Engineer: The binder covers a patch of short helices and loops, with both aromatic and acidic side chains, on the carrier domain of the Bacillus subtilis polyketide synthase PksJ.

The target sequence is: SSLEASLSNMVSAILKVNSEDIDVNTELSEYGFDSVTFTVFTNKINEEFQLELTPTIFFEYGSLHSLAEYLTVEH

The starting nanobody is: EVQLVESGGGLVQPGGSLTLSCAASGFTVSNYLMAWYRQAPGKKRELVAGINPGGIILYDDSVKGRFTISRDNAKNSVYLQMNSLRAEDTAVYYCARLVGRDGGYRPDVWGQGTLVTVSS

Computed backbone of the complex, before any changes:
């Protein structure tokens, strides 16, 4: 989806990898995300979509696919 | 039988500290995402801190820097150290085990809750 593509581009910028190399079904922690990078990602999402998410969202939606589905339903 | 039992709640003044404990039975806490939720009067239950099997810890922004979650595998327990408490931290605090569902995690076991009241 275009939402998944936007999220992948943000992750690409954070991890400095090509967005095509990001599997939207893989847990972000498996790409080496930690507490700091989850916070940075949360901030980028909030800025782009005008939301007020906190990093704890990633415990409930830890892959880009699951996060995109959540954002589509709730926002 | 899978069970979570919280303890350590009480009345405390603003700026005070409390340690909440969550004793688990029937499963091994280090194999699961474990979290603390809280529910203030008239509000929905919200996730405030969590720790996954790999040791990644995340906090709600409202408690970051004041609360610390930890896990003691030998005691099969999870803890929440709450410092610099504020009136808005007043809530029933619940320990939860989260299980994988649709690429995310959802609570499937809850404790009974322990009341924390922060009042002058």
């Amino acid at each position: 989806s275009s939402l998944e593509a936007s999220l992948s581009n943000m992750v690409s910028a954070i991890l400095k990898v090509n967005s095509e190399d990001i599997d939207v079904n893989t847990e972000l922690s498996e790409y080496g995300f930690d507490s700091v990078t989850f916070t940075v990602f949360t901030n980028k999402i909030n800025e782009e979509f005008q939301l007020e998410l906190t990093p704890t969202i990633f415990f409930e939606y830890g892959s880009l696919h699951s996060l995109a589905e959540y954002l589509t339903v709730e926002h | 039988e899978v069970q979570l039992v919280e303890s350590g709640g009480g009345l405390v003044q603003p700026g005070g500290s409390l340690t909440l404990s969550c004793a688990a039975s029937g499963f091994t806490v280090s194999n699961y995402l474990m979290a603390w939720y809280r529910q203030a009067p008239g509000k929905k239950r919200e996730l405030v801190a969590g720790i996954n099997p790999g040791g990644i810890i995340l906090y709600d922004d409202s408690v970051k820097g004041r609360f610390t979650i930890s896990r003691d595998n030998a005691k099969n327990s999870v803890y929440l150290q709450m410092n610099s408490l504020r009136a808005e931290d007043t809530a029933v605090y619940y320990c939860a085990r989260l299980v994988g569902r649709d690429g995310g995690y959802r609570p499937d076991v809850w404790g009974q809750g322990t009341l924390v009241t922060v009042s002058s």

Analyst: All structures and binding outcomes here are computed from predicted interfaces, not measured. Numbering runs sequentially along each chain, without an antibody scheme, and every change is in the binder.

Engineer: Is it true, as my colleague thinks, that the Ile57His candidate binds more poorly than the starting design?

Analyst: Yes, predicted binding is far worse. Ile57, in CDR2, hydrogen-bonds through its backbone to target Ser35, but with histidine no reliable binding arrangement emerges. Histidine has the same backbone groups, so its polar ring may act indirectly, by disturbing the local shape.

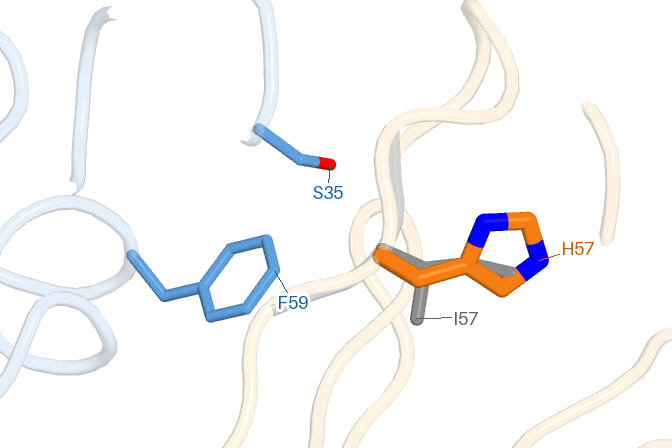
Ile57His is shown near target Ser35 and Phe59, with the old side chain gray, the new one orange and target residues blue. The close-ups each come from a single predicted structure, whose polar contacts are dashed; a bond that most other predictions lack is treated as absent in the text.

Engineer: Is the binder improved by Ile57Val?

Analyst: It appears not; predicted binding is about the same. Valine, also hydrophobic and beta-branched, keeps the backbone bond to target Ser35. Elsewhere, contacts form with target Asp34, Glu60 and Ser63, while a hydrogen bond to target Thr39 goes. The starting design remains the running best.

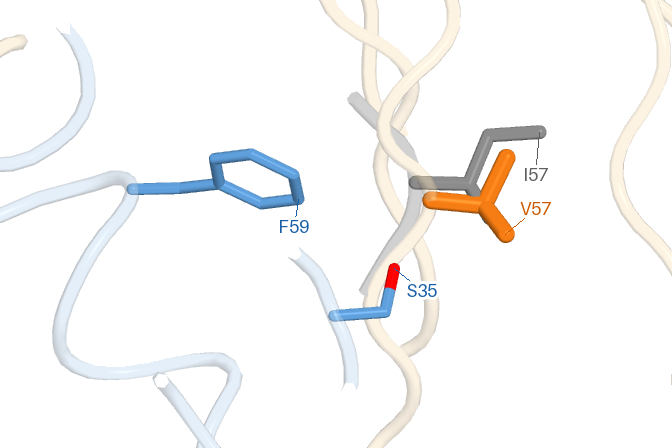
Ile57Val is shown with target Ser35 and Phe59.

Engineer: Would you expect Arg106Phe to destabilise the complex?

Analyst: Yes, the complex is likely much less stable. Arg106, in CDR3, hydrogen-bonds to the backbone of target Glu60, and both bonds with and rests against target Tyr61. A phenylalanine side chain cannot donate those bonds, which may be why this candidate's placement is uncertain.

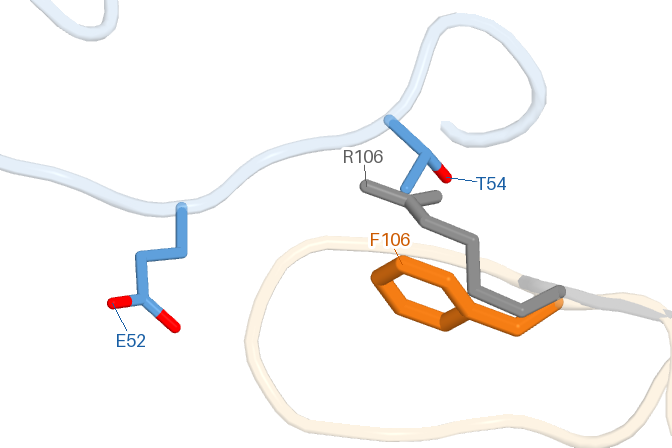
Arg106Phe is shown with target Glu52 and Thr54, the old binder overlaid on the new pose.

Engineer: Does Ile57Asn undermine what the running best does well?

Analyst: Yes, severely, in the prediction. The binder has no dependable placement to support the backbone bond to target Ser35. Since valine is tolerated and histidine and asparagine are not, I infer that this position prefers a hydrophobic, beta-branched side chain.

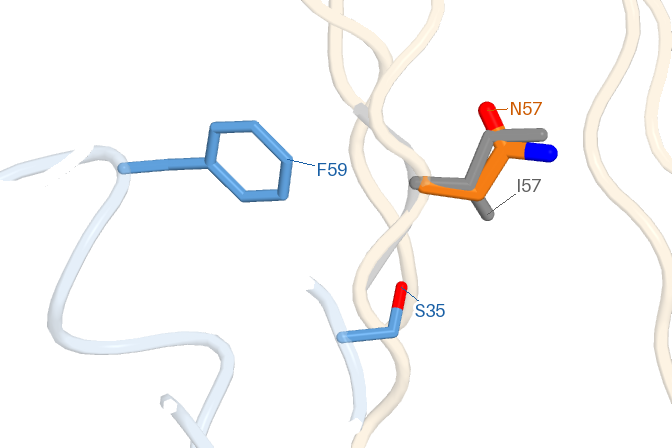
Ile57Asn is shown beside target Ser35 and Phe59.

Engineer: My colleague thinks Leu33Gly with Leu58Lys weakens binding. Do you agree?

Analyst: Yes, modelled binding is far weaker, with no trustworthy pose. Leu33, in CDR1, lies against target Phe59, while Leu58, in CDR2, nestles among target Ser35, Phe38, Pro55, Thr56 and Phe59. Glycine removes packing surface and lysine brings charge to a largely nonpolar patch; either could be responsible.

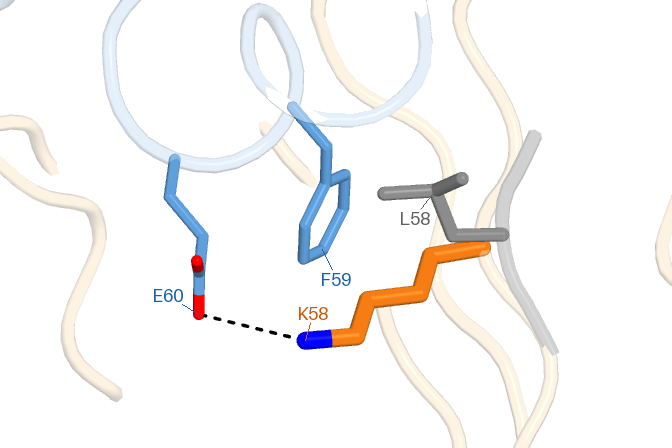
Leu58Lys is shown with target Phe59 and Glu60, the old binder overlaid on the new pose.

Engineer: Does Gly50Phe make a better binder?

Analyst: It appears not; predicted binding worsens sharply. Gly50, in CDR2, only grazes target Phe59. A new ring might pair with that aromatic, but the candidate finds no convincing fit, suggesting too little room.

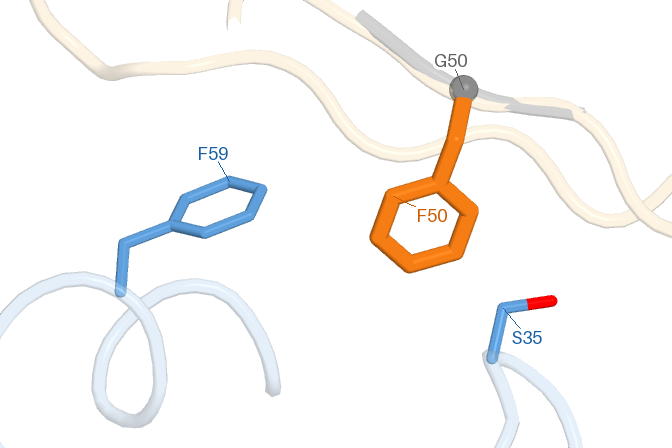
Gly50Phe is shown with target Ser35 and Phe59, the old binder overlaid on the new pose.

Engineer: Would Leu98Lys with Tyr105Asn destabilise the complex?

Analyst: No, stability likely stays about the same. In CDR3, Leu98 has no lasting target contact, whereas lysine forms a salt bridge with target Glu60. Binder Asn105 bonds to that glutamate's backbone, as the tyrosine does. However, binder Arg106 loses its bond there, and contacts with target Ser35 and Thr39 go, perhaps cancelling the gain. Neither change is kept from this candidate.

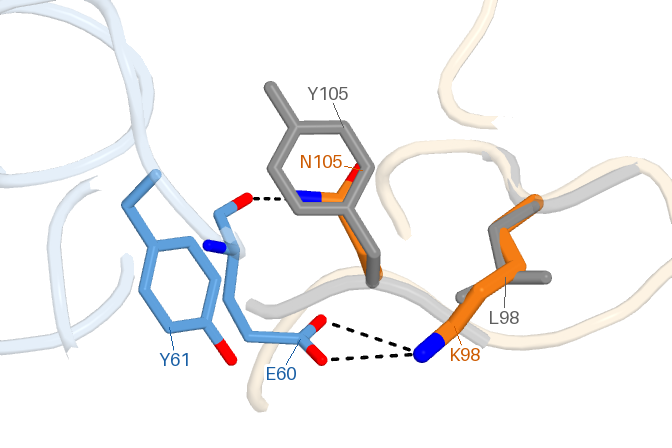
Tyr105Asn and Leu98Lys are shown with target Glu60 and Tyr61, the old binder overlaid on the new pose.

Engineer: Do Ile56Trp and Leu58Phe undermine the running best?

Analyst: Yes, the predicted loss is large. In CDR2, Ile56 lightly brushes target Ser29, Phe33, Ser35, Phe38 and Phe59, next to the patch that binder Leu58 fills. With both enlarged, the pose is unreliable. Crowding is plausible, though neither change is isolated.

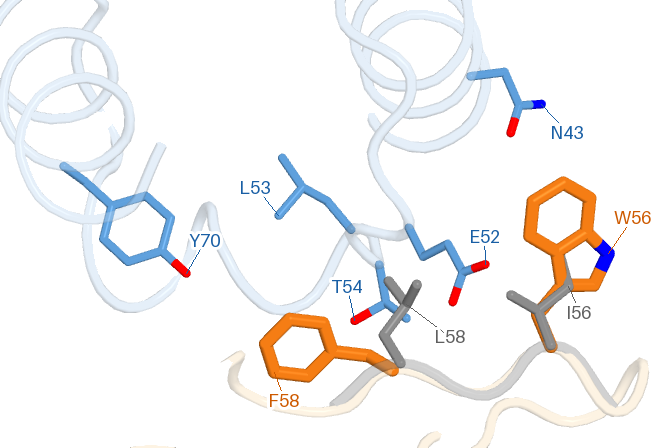
Leu58Phe and Ile56Trp are shown with target Asn43, Glu52, Leu53, Thr54 and Tyr70, the old binder overlaid on the new pose.

Engineer: Is my colleague justified in expecting poorer binding from Ile56Phe alone?

Analyst: Yes, computed binding is far poorer. Isoleucine's glancing contacts around target Phe38 and Phe59 give way to an uncertain placement. Light contact apparently need not mean space for a rigid ring.

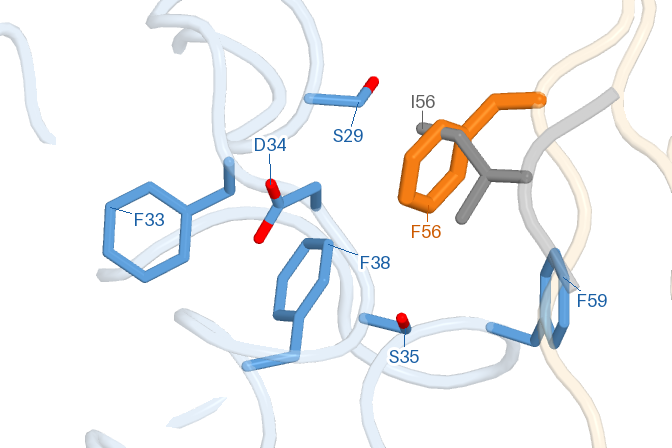
Ile56Phe is shown among target Ser29, Phe33, Asp34, Ser35, Phe38 and Phe59.

Engineer: Is the binder improved by Leu33Phe, Ile51Met and Asp102His together?

Analyst: It appears not; modelled binding falls steeply. Binder Leu33 presses against target Phe59, which Ile51 in CDR2 just reaches, and Asp102 in CDR3 skims target Ser66. The new contacts cannot be assigned reliably. Extra bulk near target Phe59 may hurt, but the changes cannot be separated.

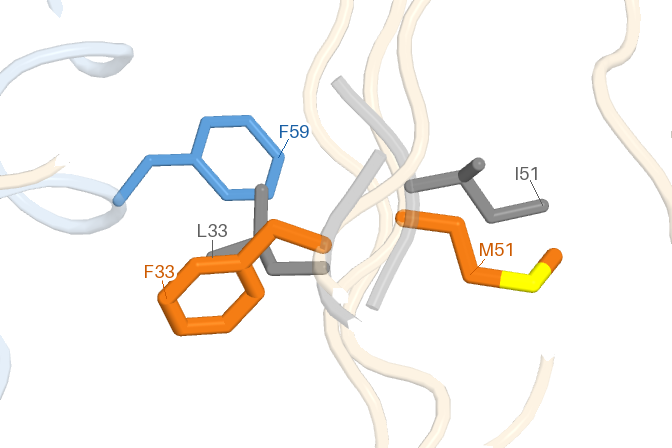
Leu33Phe and Ile51Met are shown with target Phe59.

Engineer: Would you expect Leu33Met with Leu58Tyr to make the complex less stable?

Analyst: Yes, probably much less stable. Both leucines touch target Phe59, and their replacements yield no credible arrangement. Methionine is more flexible and tyrosine larger and more polar, so this patch may demand a particular shape as well as hydrophobicity.

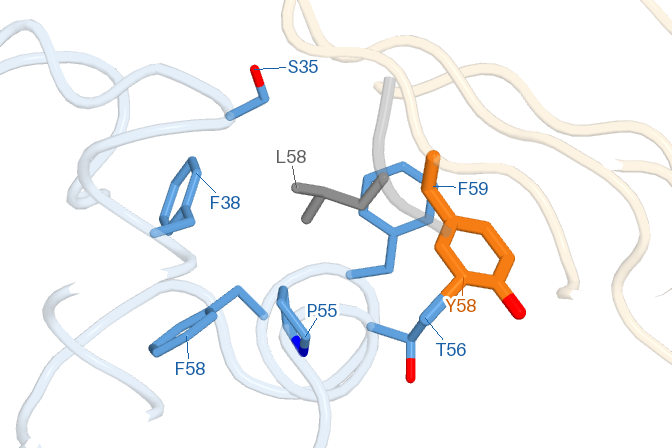
Leu58Tyr is shown among target Ser35, Phe38, Pro55, Thr56, Phe58 and Phe59.

Engineer: Do Gly100Ser, Asp102Gly and Tyr105Asn undermine what already works?

Analyst: No, they build on it, with better predicted binding, and this candidate becomes the running best. In CDR3, Asn105 keeps tyrosine's backbone-to-backbone bond with target Glu60 and adds a hydrogen bond to the backbone of target Phe59, a job suited to a small amide. Framework Leu47 gains packing against target Glu60. Binder position 100 has no steady contact before or after, and Gly102 gives up a faint touch on target Ser66. The new bond may help, but the credit belongs to the set.

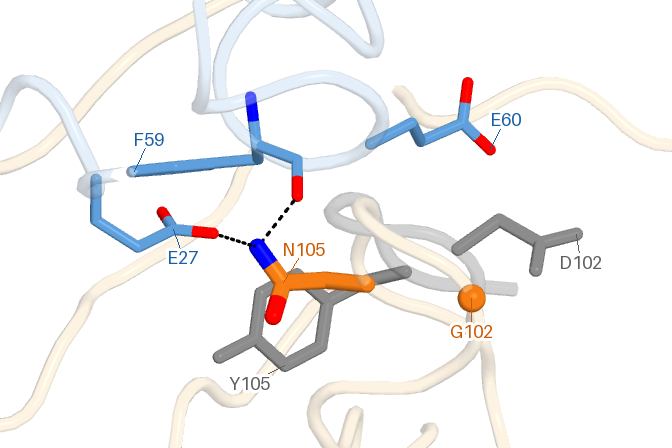
Tyr105Asn and Asp102Gly are shown with target Glu27, Phe59 and Glu60.

Engineer: My colleague expects Leu33Tyr, Tyr59Phe and Asn105Val to weaken that design. What is your opinion?

Analyst: I agree: predicted binding is far weaker, and the pose doubtful. Valine lacks the amide of binder Asn105, which bonds with the target backbone at Phe59 and Glu60. Tyrosine adds bulk where binder Leu33 meets target Phe59. The binder's own Tyr59, in CDR2, only brushes target Pro55 and Thr56, and loses its hydroxyl. Any of these could contribute.

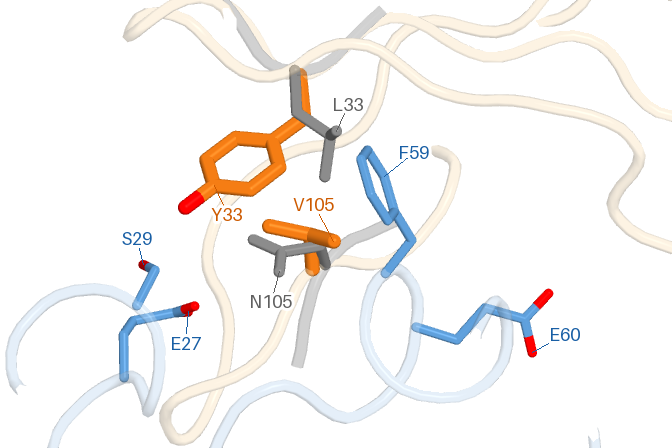
Asn105Val and Leu33Tyr are shown with target Glu27, Ser29, Phe59 and Glu60.

Engineer: Is Gly50Tyr with Leu58Ser an improvement?

Analyst: It appears not; computed binding is much worse, with no settled fit. Tyrosine may crowd target Phe59, which glycine scarcely reaches, while serine offers little of leucine's nonpolar surface to target Phe38, Pro55 and Phe59.

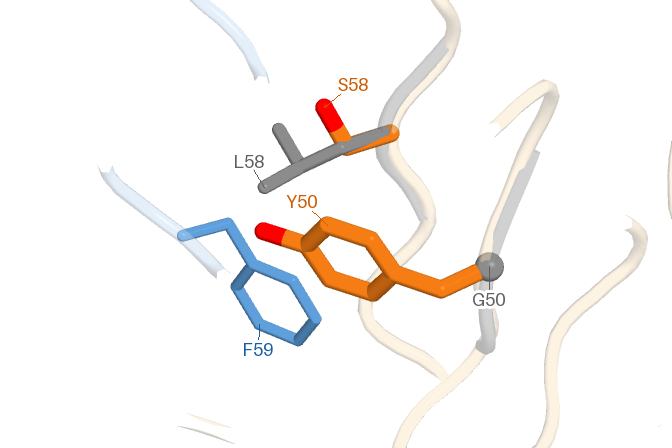
Leu58Ser and Gly50Tyr are shown with target Phe59, the old binder overlaid on the new pose.

Engineer: Would you expect Gly104Arg to destabilise the complex?

Analyst: No, the complex is likely stabilised a great deal, and this becomes the running best. Gly104, in CDR3, hardly meets target Glu60 and Ser66, whereas arginine lies against target Tyr61 and Ser66. Binder Asn52 also gains contact with target Phe59, although binder Tyr37 loses a hydrogen bond to target Glu60. The long side chain probably covers unused surface, and its positive charge may suit the acidic surroundings.

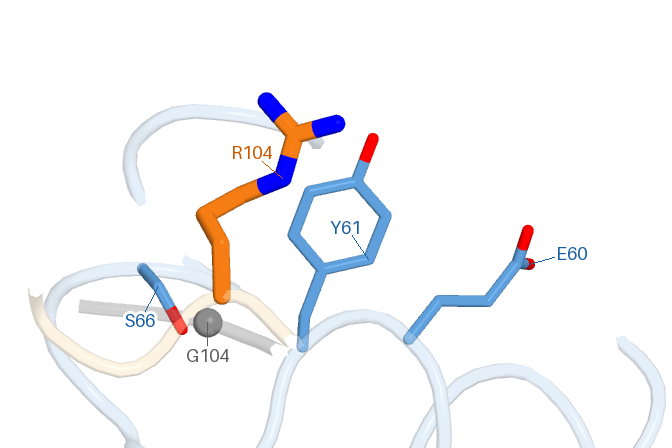
Gly104Arg is shown with target Glu60, Tyr61 and Ser66.

Engineer: Does Gly103Asn undermine the running best?

Analyst: No, it keeps pace in the prediction, but is not carried forward. This CDR3 position retains its backbone bond to target Ser66. Asparagine adds packing there and a hydrogen bond to target Glu69, but loses glycine's backbone pairing with target Gly62. That looks like an even trade.

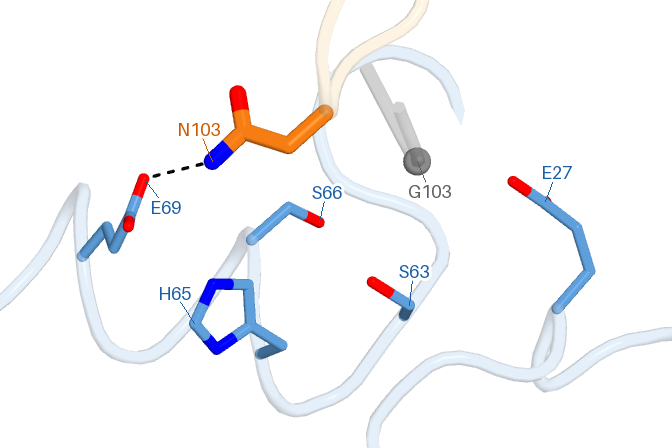
Gly103Asn is shown with target Glu27, Ser63, His65, Ser66 and Glu69.

Engineer: Does Leu98Lys with Pro107Ala bind more poorly, as my colleague suspects?

Analyst: No, it is predicted to bind more strongly, and both CDR3 changes are kept. Where leucine merely grazes target Phe59, Lys98 hydrogen-bonds to its backbone and forms a salt bridge with target Glu60. Binder Asn105 loses its bond to target Phe59, while binder Leu47 gains packing there. Neither proline nor alanine at binder position 107 makes steady contact. Lysine is the tempting explanation, but its earlier pairing with Tyr105Asn is neutral, so the surrounding loop, including Ala107, may matter.

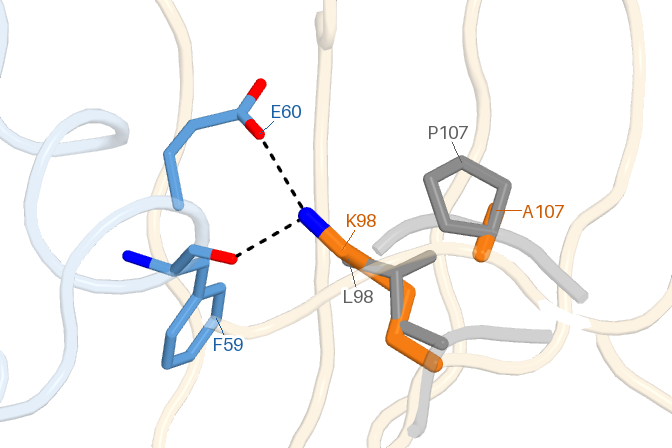
Leu98Lys and Pro107Ala are shown with target Phe59 and Glu60.

Engineer: Which design is best overall?

Analyst: The one carrying Leu98Lys, Gly100Ser, Asp102Gly, Gly104Arg, Tyr105Asn and Pro107Ala, all in CDR3. Its interface is confidently modelled, and its predicted binding is far better than at the start.

Its sequence is: EVQLVESGGGLVQPGGSLTLSCAASGFTVSNYLMAWYRQAPGKKRELVAGINPGGIILYDDSVKGRFTISRDNAKNSVYLQMNSLRAEDTAVYYCARKVSRGGRNRADVWGQGTLVTVSS

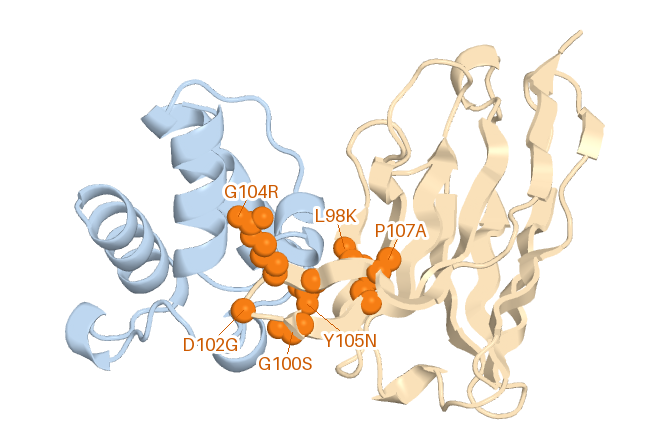
The whole final complex is shown with the target pale blue, the binder pale orange and side chains that differ from the start as orange spheres.

Engineer: What does this target want from a binder?

Analyst: The predictions favor aliphatic packing around target Phe38 and Phe59, supplied by binder Leu33, Leu47, Ile56 and Leu58. They favor isoleucine or valine at binder position 57, whose backbone bonds to target Ser35, and glycine at 50. Framework Asp60 and Asp61 meet target Thr54, though no candidate tests them.

In CDR3, they favor positive side chains and bonds to the target's backbone. In the final model, binder Arg104, the clearest single gain, rests on target Tyr61 and forms a salt bridge with target Glu69. Binder Lys98 and Asn105 engage target Phe59 and Glu60, binder Ser100 bonds to target Glu27, and binder Gly103 pairs with the backbone of target Gly62 and Ser63.

They disfavor phenylalanine at binder positions 50, 56 and 106, and histidine or asparagine at 57. Every candidate replacing binder Leu33 or Leu58 also fares far worse, though always alongside other changes, so keeping both leucines is the cautious reading.